The target was a cupin type-2 domain-containing protein.

Target sequence: MSNKNEIVKEMIFPIGDKNNAFKDYFVGQSYLNMLTTERVGIGNVTFEPKCRNNWHIHHKGGQILLVTGGRGYYQEWGKEARELFPGDVVNIPPEVKHWHGASKDSWFSHLAVEVPADGASNEWLEAVSDDDYNKLK

Starting minibinder: GEEEVDELIQEAAKRFLKLMKRFNKRRRNKGDDSAYKQLKEDLKELMDELVEEFSKDHGVSEEEARRIVRLAAAMANLH

The two are predicted to dock like this:
């Protein structure tokens, strides 16, 4: 079971600051560090155990996750959750309702690559309930 | 300082997220073309407003304000 001190020691990219601007769209505490913003936005996103974002949709562009630490989940609406480990890649298609975040007992960290597209936007939806989340391992 | 700049970035990102919420509601209600036209106008207005506010009221140069605003827009998933 990893803790903050352990995951921070293993980080290749800086964890950044608490993700306060997005607090209404996450359950739990996450951290965000924008690594580059020109031409292609890339951020380093880190989730404390149990932390996950709300259901959401990437319009037009989509997003690519490159898992760098810990253990987490990715789930598309209506499908089974997929467990994620360092080295996993999730190529999230546009227009698909999904969420991702940490497992119950581990930090989770990934790079987020924002796929460029004219009119790209994110639409944040409902929280992933504790009832649904706690069914995961 | 660096802490104040981080606070400005977070505040700007919150405002871009509110703009995106209005955009998505408009897109659902009125369709894509109308919503994107309004988004372009609202985005320009918000960015200009934030640059002016940060440079006049928070003691950062206009160049630094533009950097802060562009970073916050990227955080809110606007390119």
């Amino acid at each position: 079971m990893s803790n903050k001190n352990e995951i921070v020691k293993e980080m290749i990219f800086p964890i950044g600051d608490k993700n306060n601007a997005f607090k209404d769209y996450f359950v739990g505490q996450s951290y965000l560090n924008m690594l580059t913003t020109e031409r292609v936005g890339i951020g380093n996103v880190t989730f404390e155990p149990k932390c996950r974002n709300n259901w959401h949709i990437h319009h037009k562009g989509g997003q690519i996750l490159l898992v760098t630490g810990g253990r987490g989940y990715y789930q598309e609406w209506g499908k089974e959750a997929r467990e994620l480990f360092p080295g996993d890649v999730v190529n999230i298609p546009p227009e698909v309702k999904h969420w991702h975040g940490a497992s119950k007992d581990s930090w989770f960290s990934h790079l987020a690559v924002e796929v460029p597209a004219d009119g790209a936007s994110n639409e944040w939806l409902e929280a992933v309930s504790d009832d649904d989340y706690n069914k995961l391992k | 300082g660096e802490e104040e700049v981080d606070e400005l970035i977070q505040e700007a990102a919150k405002r871009f997220l509110k703009l995106m919420k209005r955009f998505n509601k408009r897109r659902r209600n009125k369709g894509d073309d109308s919503a994107y036209k309004q988004l372009k106008e609202d985005l320009k207005e918000l960015m200009d407003e934030l640059v002016e506010e940060f440079s006049k009221d928070h003691g950062v140069s206009e160049e630094e304000a533009r950097r802060i605003v562009r970073l916050a827009a990227a955080m809110a998933n606007l390119h």

All the structures and binding effects described here were predicted by computation, and none was measured.

## Round 1: Q10R, K14A, L71A

On the binder's first helix, Q10 hydrogen-bonded to the backbone of target A21, and K14 lay against the same alanine. On its third helix, L71 rested on target M34. Think of these edits together as a predicted downgrade to binding, and one that was not kept.

R10 formed a salt bridge with target D17 in place of the hydrogen bond, A14 lost touch with the target, and A71 met T37 instead of M34. The new charge pair apparently did not make up for what was surrendered, though no single edit could be blamed.

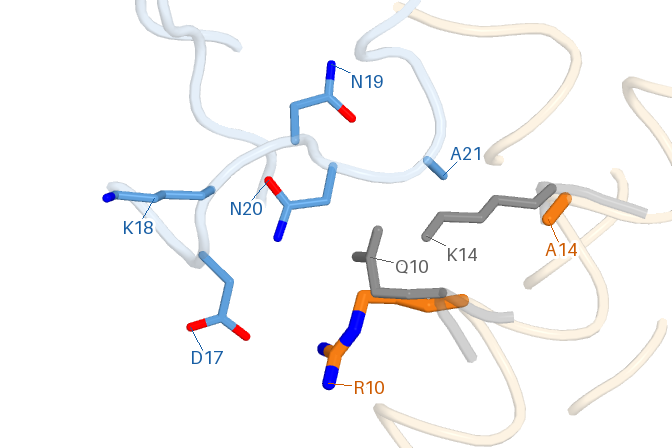
Q10R and K14A near target D17 and A21, with old side chains in gray, new ones in orange and target residues in blue. In every panel, a dashed line is a polar contact in that particular model; the text follows the consensus of the predictions, so the two can differ.

## Round 2: L17R, A76V

Binder L17, on the first helix, sat against target A21, F22 and Y25, while A76 on the third only grazed F22. The variant was expected to bind on par with the parent sequence, which stayed in place.

R17 kept Y25 and hydrogen-bonded to the backbone of A21. It let go of F22, but V76 and other binder residues closed in on that ring, so gains and losses may have cancelled.

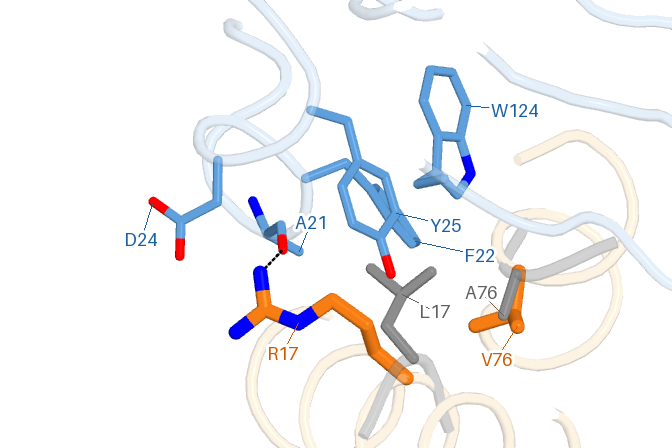
L17R and A76V beside target A21, F22 and Y25.

## Round 3: N24S

Binder N24, on the first helix, hydrogen-bonded to the backbone of target N122 and leaned on E123. Engineered into the parent sequence, N24S loosened predicted binding and was dropped.

The variant could not be placed reliably on the target. Serine is shorter than asparagine and lacks its amide, so it plausibly could not reach the same backbone partner.

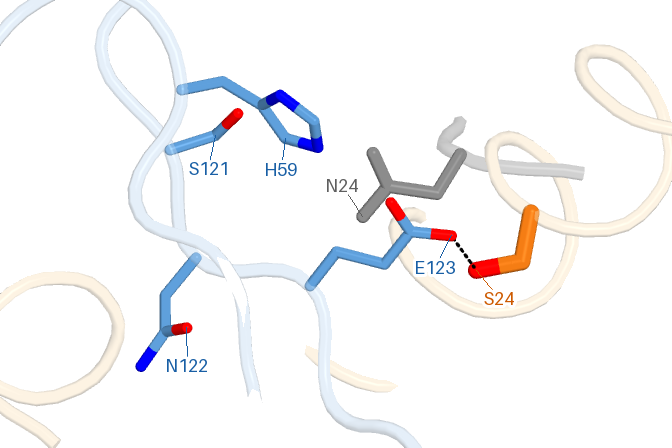
N24S with target S121, N122 and E123.

## Round 4: F23Y

One position earlier, the ring of binder F23 rested on target S121. The binder with F23Y was predicted to hold the target more avidly, and it became the parent sequence.

Y23 kept S121, added contact with G119 and hydrogen-bonded to that glycine's backbone. Nearby, binder N24 gained a hydrogen bond to S121, and binder D32 paired with target K60. Since tyrosine adds only a hydroxyl, the likely explanation was that this group anchored the ring to exposed loop backbone.

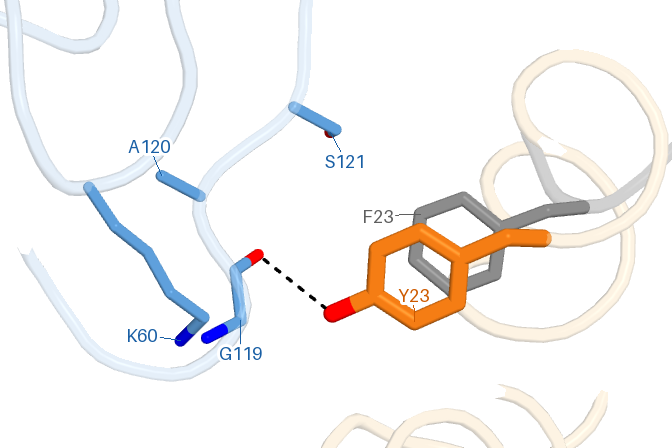
F23Y with target K60, G119 and S121.

## Round 5: N24D, R27K, R28Q

These edits fell on the polar end of the first helix. Binder N24 hydrogen-bonded to target S121 and N122, R27 hydrogen-bonded to and lay against H59, and R28 formed a salt bridge with E123. Under the combined edits, computed affinity fell steeply, and all were discarded.

No trustworthy pose emerged, so the reasons had to come from chemistry. Aspartate cannot donate a hydrogen bond as asparagine does, lysine lacks arginine's broad guanidinium group, and glutamine has no charge to offer E123. Any of these could have mattered.

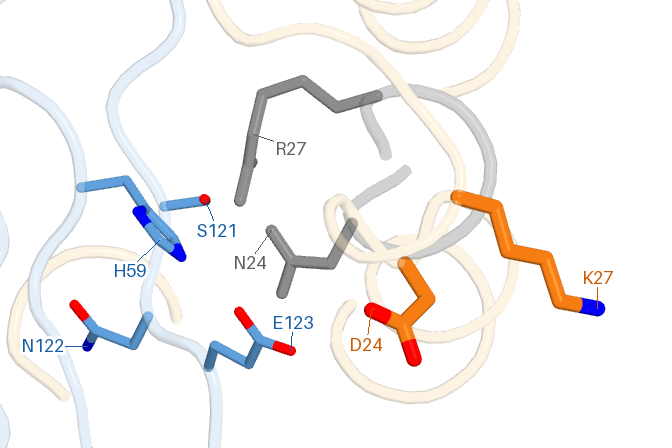
N24D and R27K near target H59, S121, N122 and E123, with the variant laid onto the earlier design's pose.

## Round 6: A13V, L78I

Binder A13, on the first helix, only brushed target A21. L78, at the end of the third helix, nestled against target M34, A112 and E114, with its backbone hydrogen-bonded to Q63. Think of this pair as an upgrade to modelled binding, and both edits were carried forward.

V13 settled onto A21 and F22. I78 kept M34, A112 and the Q63 bond, left E114, and reached L32, G41 and I42. Both branched side chains seemed to fit their nonpolar surroundings more closely, though their contributions could not be separated.

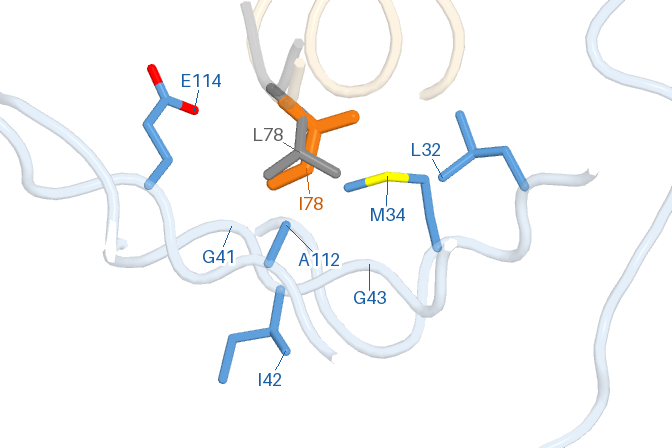
L78I among target L32, M34, G41, I42 and A112.

## Round 7: R70K

Binder R70, on the third helix, had no lasting contact with the target. The R70K variant was predicted to bind much like the parent sequence and was not adopted in this round.

K70 also stayed clear of the target. Exchanging one positive side chain for another outside the interface presumably left little to change.

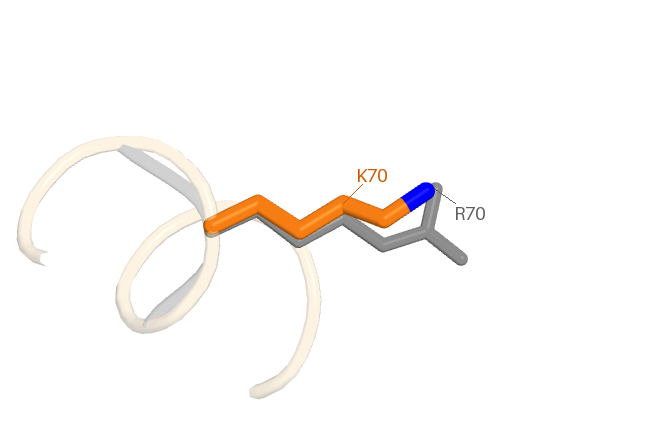
R70K, with no target residue close enough to be drawn.

## Round 8: Y36N, H79Y

Binder Y36, on the second helix, lay on target D118 and G119. The terminal H79 was surrounded by target F22, F26, L32, V45 and W124. It hydrogen-bonded to N19, and through its backbone to H58 and N122. Introduced into the parent sequence, the two edits weakened computed binding and were set aside.

N36 retained only G119, Y79 made no stable contact, and the first helix shifted around target A21. Vacating the aromatic pocket looked like the larger cost, but the smaller side chain at 36 may have contributed.

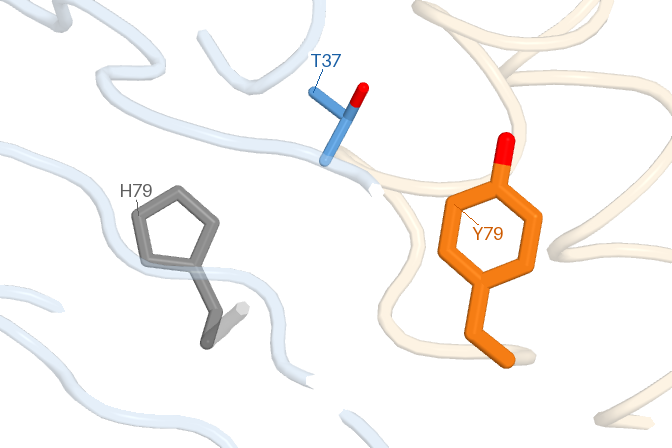
H79Y near target T37, with the old binder laid onto the new pose.

## Round 9: D6K, H79W

Binder D6, early in the first helix, sat close to the like-charged target D17, and H79 occupied its aromatic pocket. The binder with D6K and H79W was expected to bind about as avidly as the parent sequence, so neither edit was kept.

K6 made a salt bridge with D17. Unlike the tyrosine before it, W79 stayed in the pocket, but it lost the hydrogen bonds to N19 and N122. A gain at one site may have offset a loss at the other, or both may have mattered little.

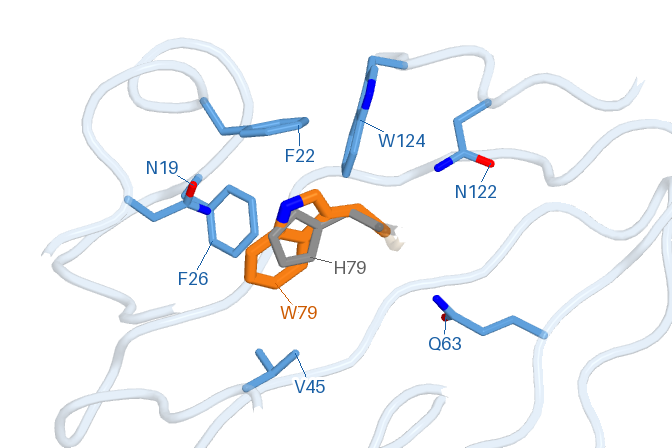
H79W among target N19, F22, F26, V45 and W124.

## Round 10: V13G, Y23D

Binder V13 covered target A21 and F22, while Y23 lay along G119 and S121 and bonded to the G119 backbone. Under these edits, predicted affinity dropped sharply, and the parent sequence stood.

The modelling gave no dependable placement. Glycine removes the side chain and tends to destabilize a helix, while aspartate replaces a broad ring with a short, charged group. Two separate footholds were probably undermined at once.

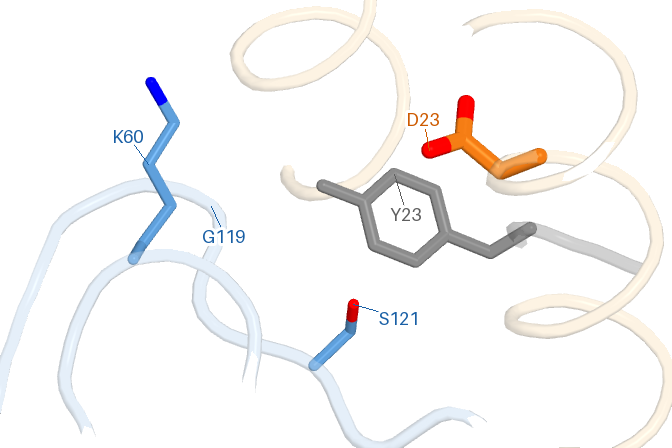
Y23D with target K60, G119 and S121.

## Round 11: K14Y, I78A

Binder K14 touched target A21, and I78 filled the nonpolar site around L32, M34, G41, I42 and A112. Think of these edits as neutral for predicted binding, and neither was retained.

Y14 only skimmed A21. A78 kept just L32, M34 and the backbone bond to Q63. The contacts did not explain why losing so much packing cost so little, and the result cautioned against crediting round 6 to isoleucine alone.

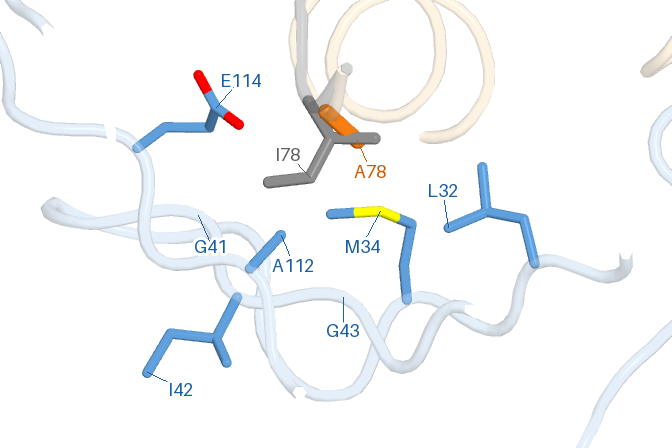
I78A among target L32, M34, G41, I42 and A112.

## Round 12: R28E, M75L

Binder R28 paired with target E123, and M75 on the third helix rested on target L32 and M34. The variant was predicted to bind far more weakly than the parent sequence and was abandoned.

L75 kept both partners and added F22. E28, however, made no stable contact, and binder Q10 and K14 came away from target A21. Turning attraction to E123 into repulsion was the likelier cause, although it was not tested alone.

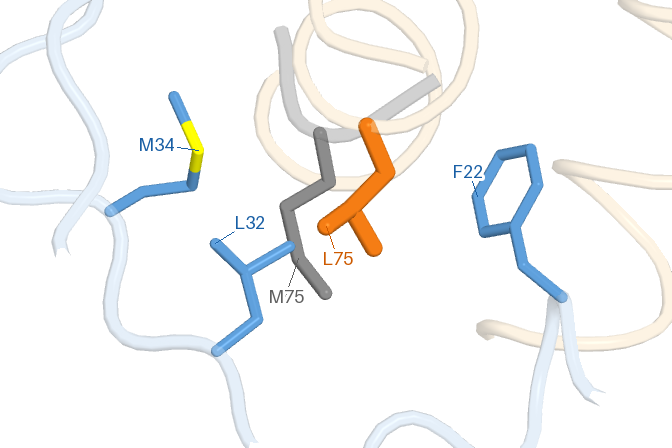
M75L against target F22, L32 and M34.

## Round 13: D42L

Binder D42, on the second helix, had no consistent partner on the target. Built into the parent sequence, D42L greatly loosened modelled binding and was not kept.

L42 did not engage the target either, yet the interface rearranged. Binder Q10 and K14 left target A21, binder K40 paired with D118, and M75 and A76 met F22. Direct contacts could not account for this. Perhaps replacing a charged residue with a greasy one altered how the binder's helices sat together.

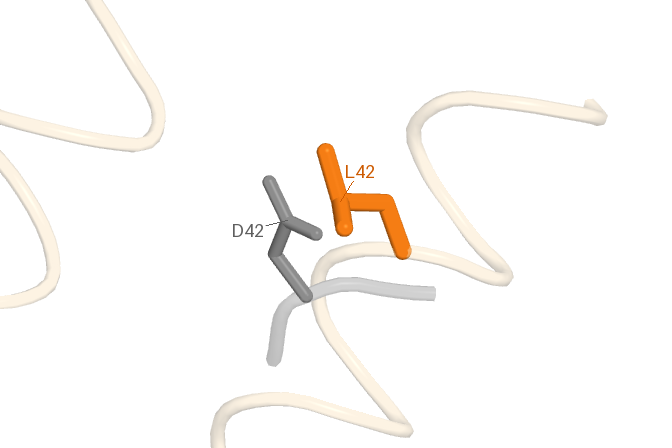
D42L with the old binder laid onto the new pose and no target residue close enough to be drawn.

## Round 14: R28K, N77K

Binder R28 held its salt bridge to target E123, while N77 on the third helix made only glancing contact with target E114 and N122. The binder with R28K and N77K was computed to bind more avidly and became the parent sequence.

K28 preserved the E123 pairing, and K77 lay against E114 and formed a new salt bridge with it, although binder L17 slipped off target Y25. The added charge pair was the most plausible source of the gain, but the two edits were not separated.

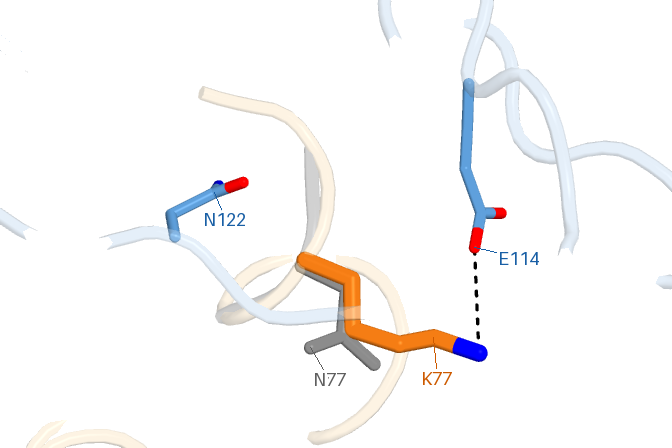
N77K with target E114 and N122.

## Round 15: S55V

Binder S55, on the second helix, lay outside the interface. Under S55V, predicted affinity did not appreciably move, and the serine stayed.

V55 found no target partner either. Unlike position 42, this site appeared to accept a nonpolar side chain without consequence.

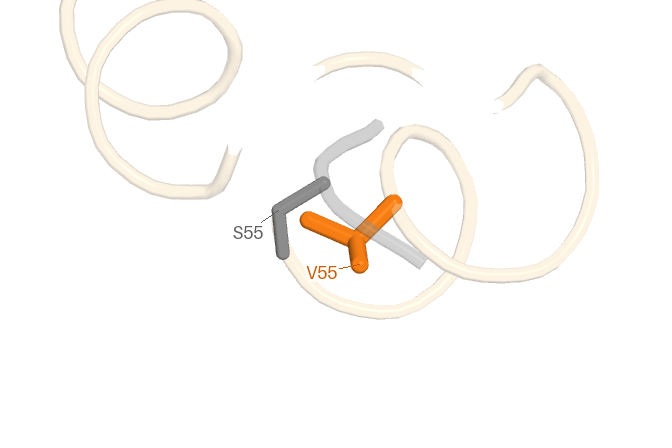
S55V, with no target residue close enough to be drawn.

## Round 16: D6Y, Y36W, R70K

Binder D6 still faced the negative charge of target D17, Y36 lay on D118 and G119, and R70 remained out of contact. Think of this set as a predicted upgrade to binding, with all three edits carried forward.

Y6 lay against D17 and hydrogen-bonded to N20 and the K18 backbone, while binder Q10 gained a bond to the N20 backbone. W36 kept the partners of Y36, and K70 stayed away from the target. Since R70K had been neutral alone, the benefit probably came from the aromatic edits, with Y6 showing the clearest new interactions.

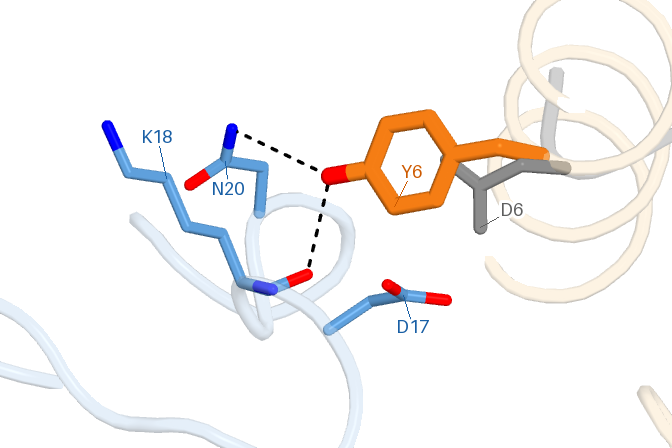
D6Y with target D17, K18 and N20.

## What the predictions favored

The best design came from round 16 and was predicted to bind far better than the starting one, with a confidently modelled interface. It carried D6Y, A13V, F23Y, R28K, Y36W, R70K, N77K and L78I.

Final sequence: GEEEVYELIQEAVKRFLKLMKRYNKRRKNKGDDSAWKQLKEDLKELMDELVEEFSKDHGVSEEEARRIVKLAAAMAKIH

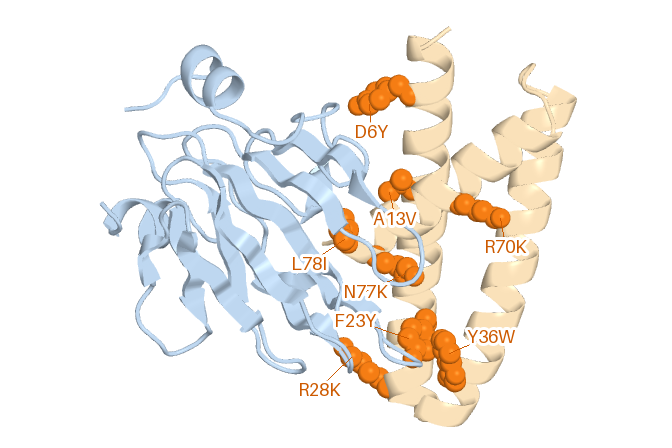
The final complex, with the target in pale blue, the binder in pale orange and side chains that differ from the start as orange spheres.

Along the target loop from D17 to F22, the predictions favored a binder offering both hydrogen bonds and nonpolar cover, supplied by Y6, Q10, V13 and L17. At target G119 to N122, they favored tyrosine at binder position 23, the only gain traced to a single edit, and asparagine at 24. An aromatic residue at 36 lay over the same loop, and binder R27 engaged target H59.

Positive side chains at binder 28 and 77 suited the target's E123 and E114. Nonpolar residues at 71, 75 and 78 covered the strand surface around target L32 and M34, with some latitude in size at 78. Histidine at 79 combined packing in the aromatic pocket with a hydrogen bond to N19, and tryptophan was also accommodated there.

The predictions argued against serine at binder 24 and leucine at 42, even though the latter never touched the target. On the less certain evidence of combined edits, they also argued against acidic residues at 23, 24 or 28, glycine at 13 and tyrosine at 79.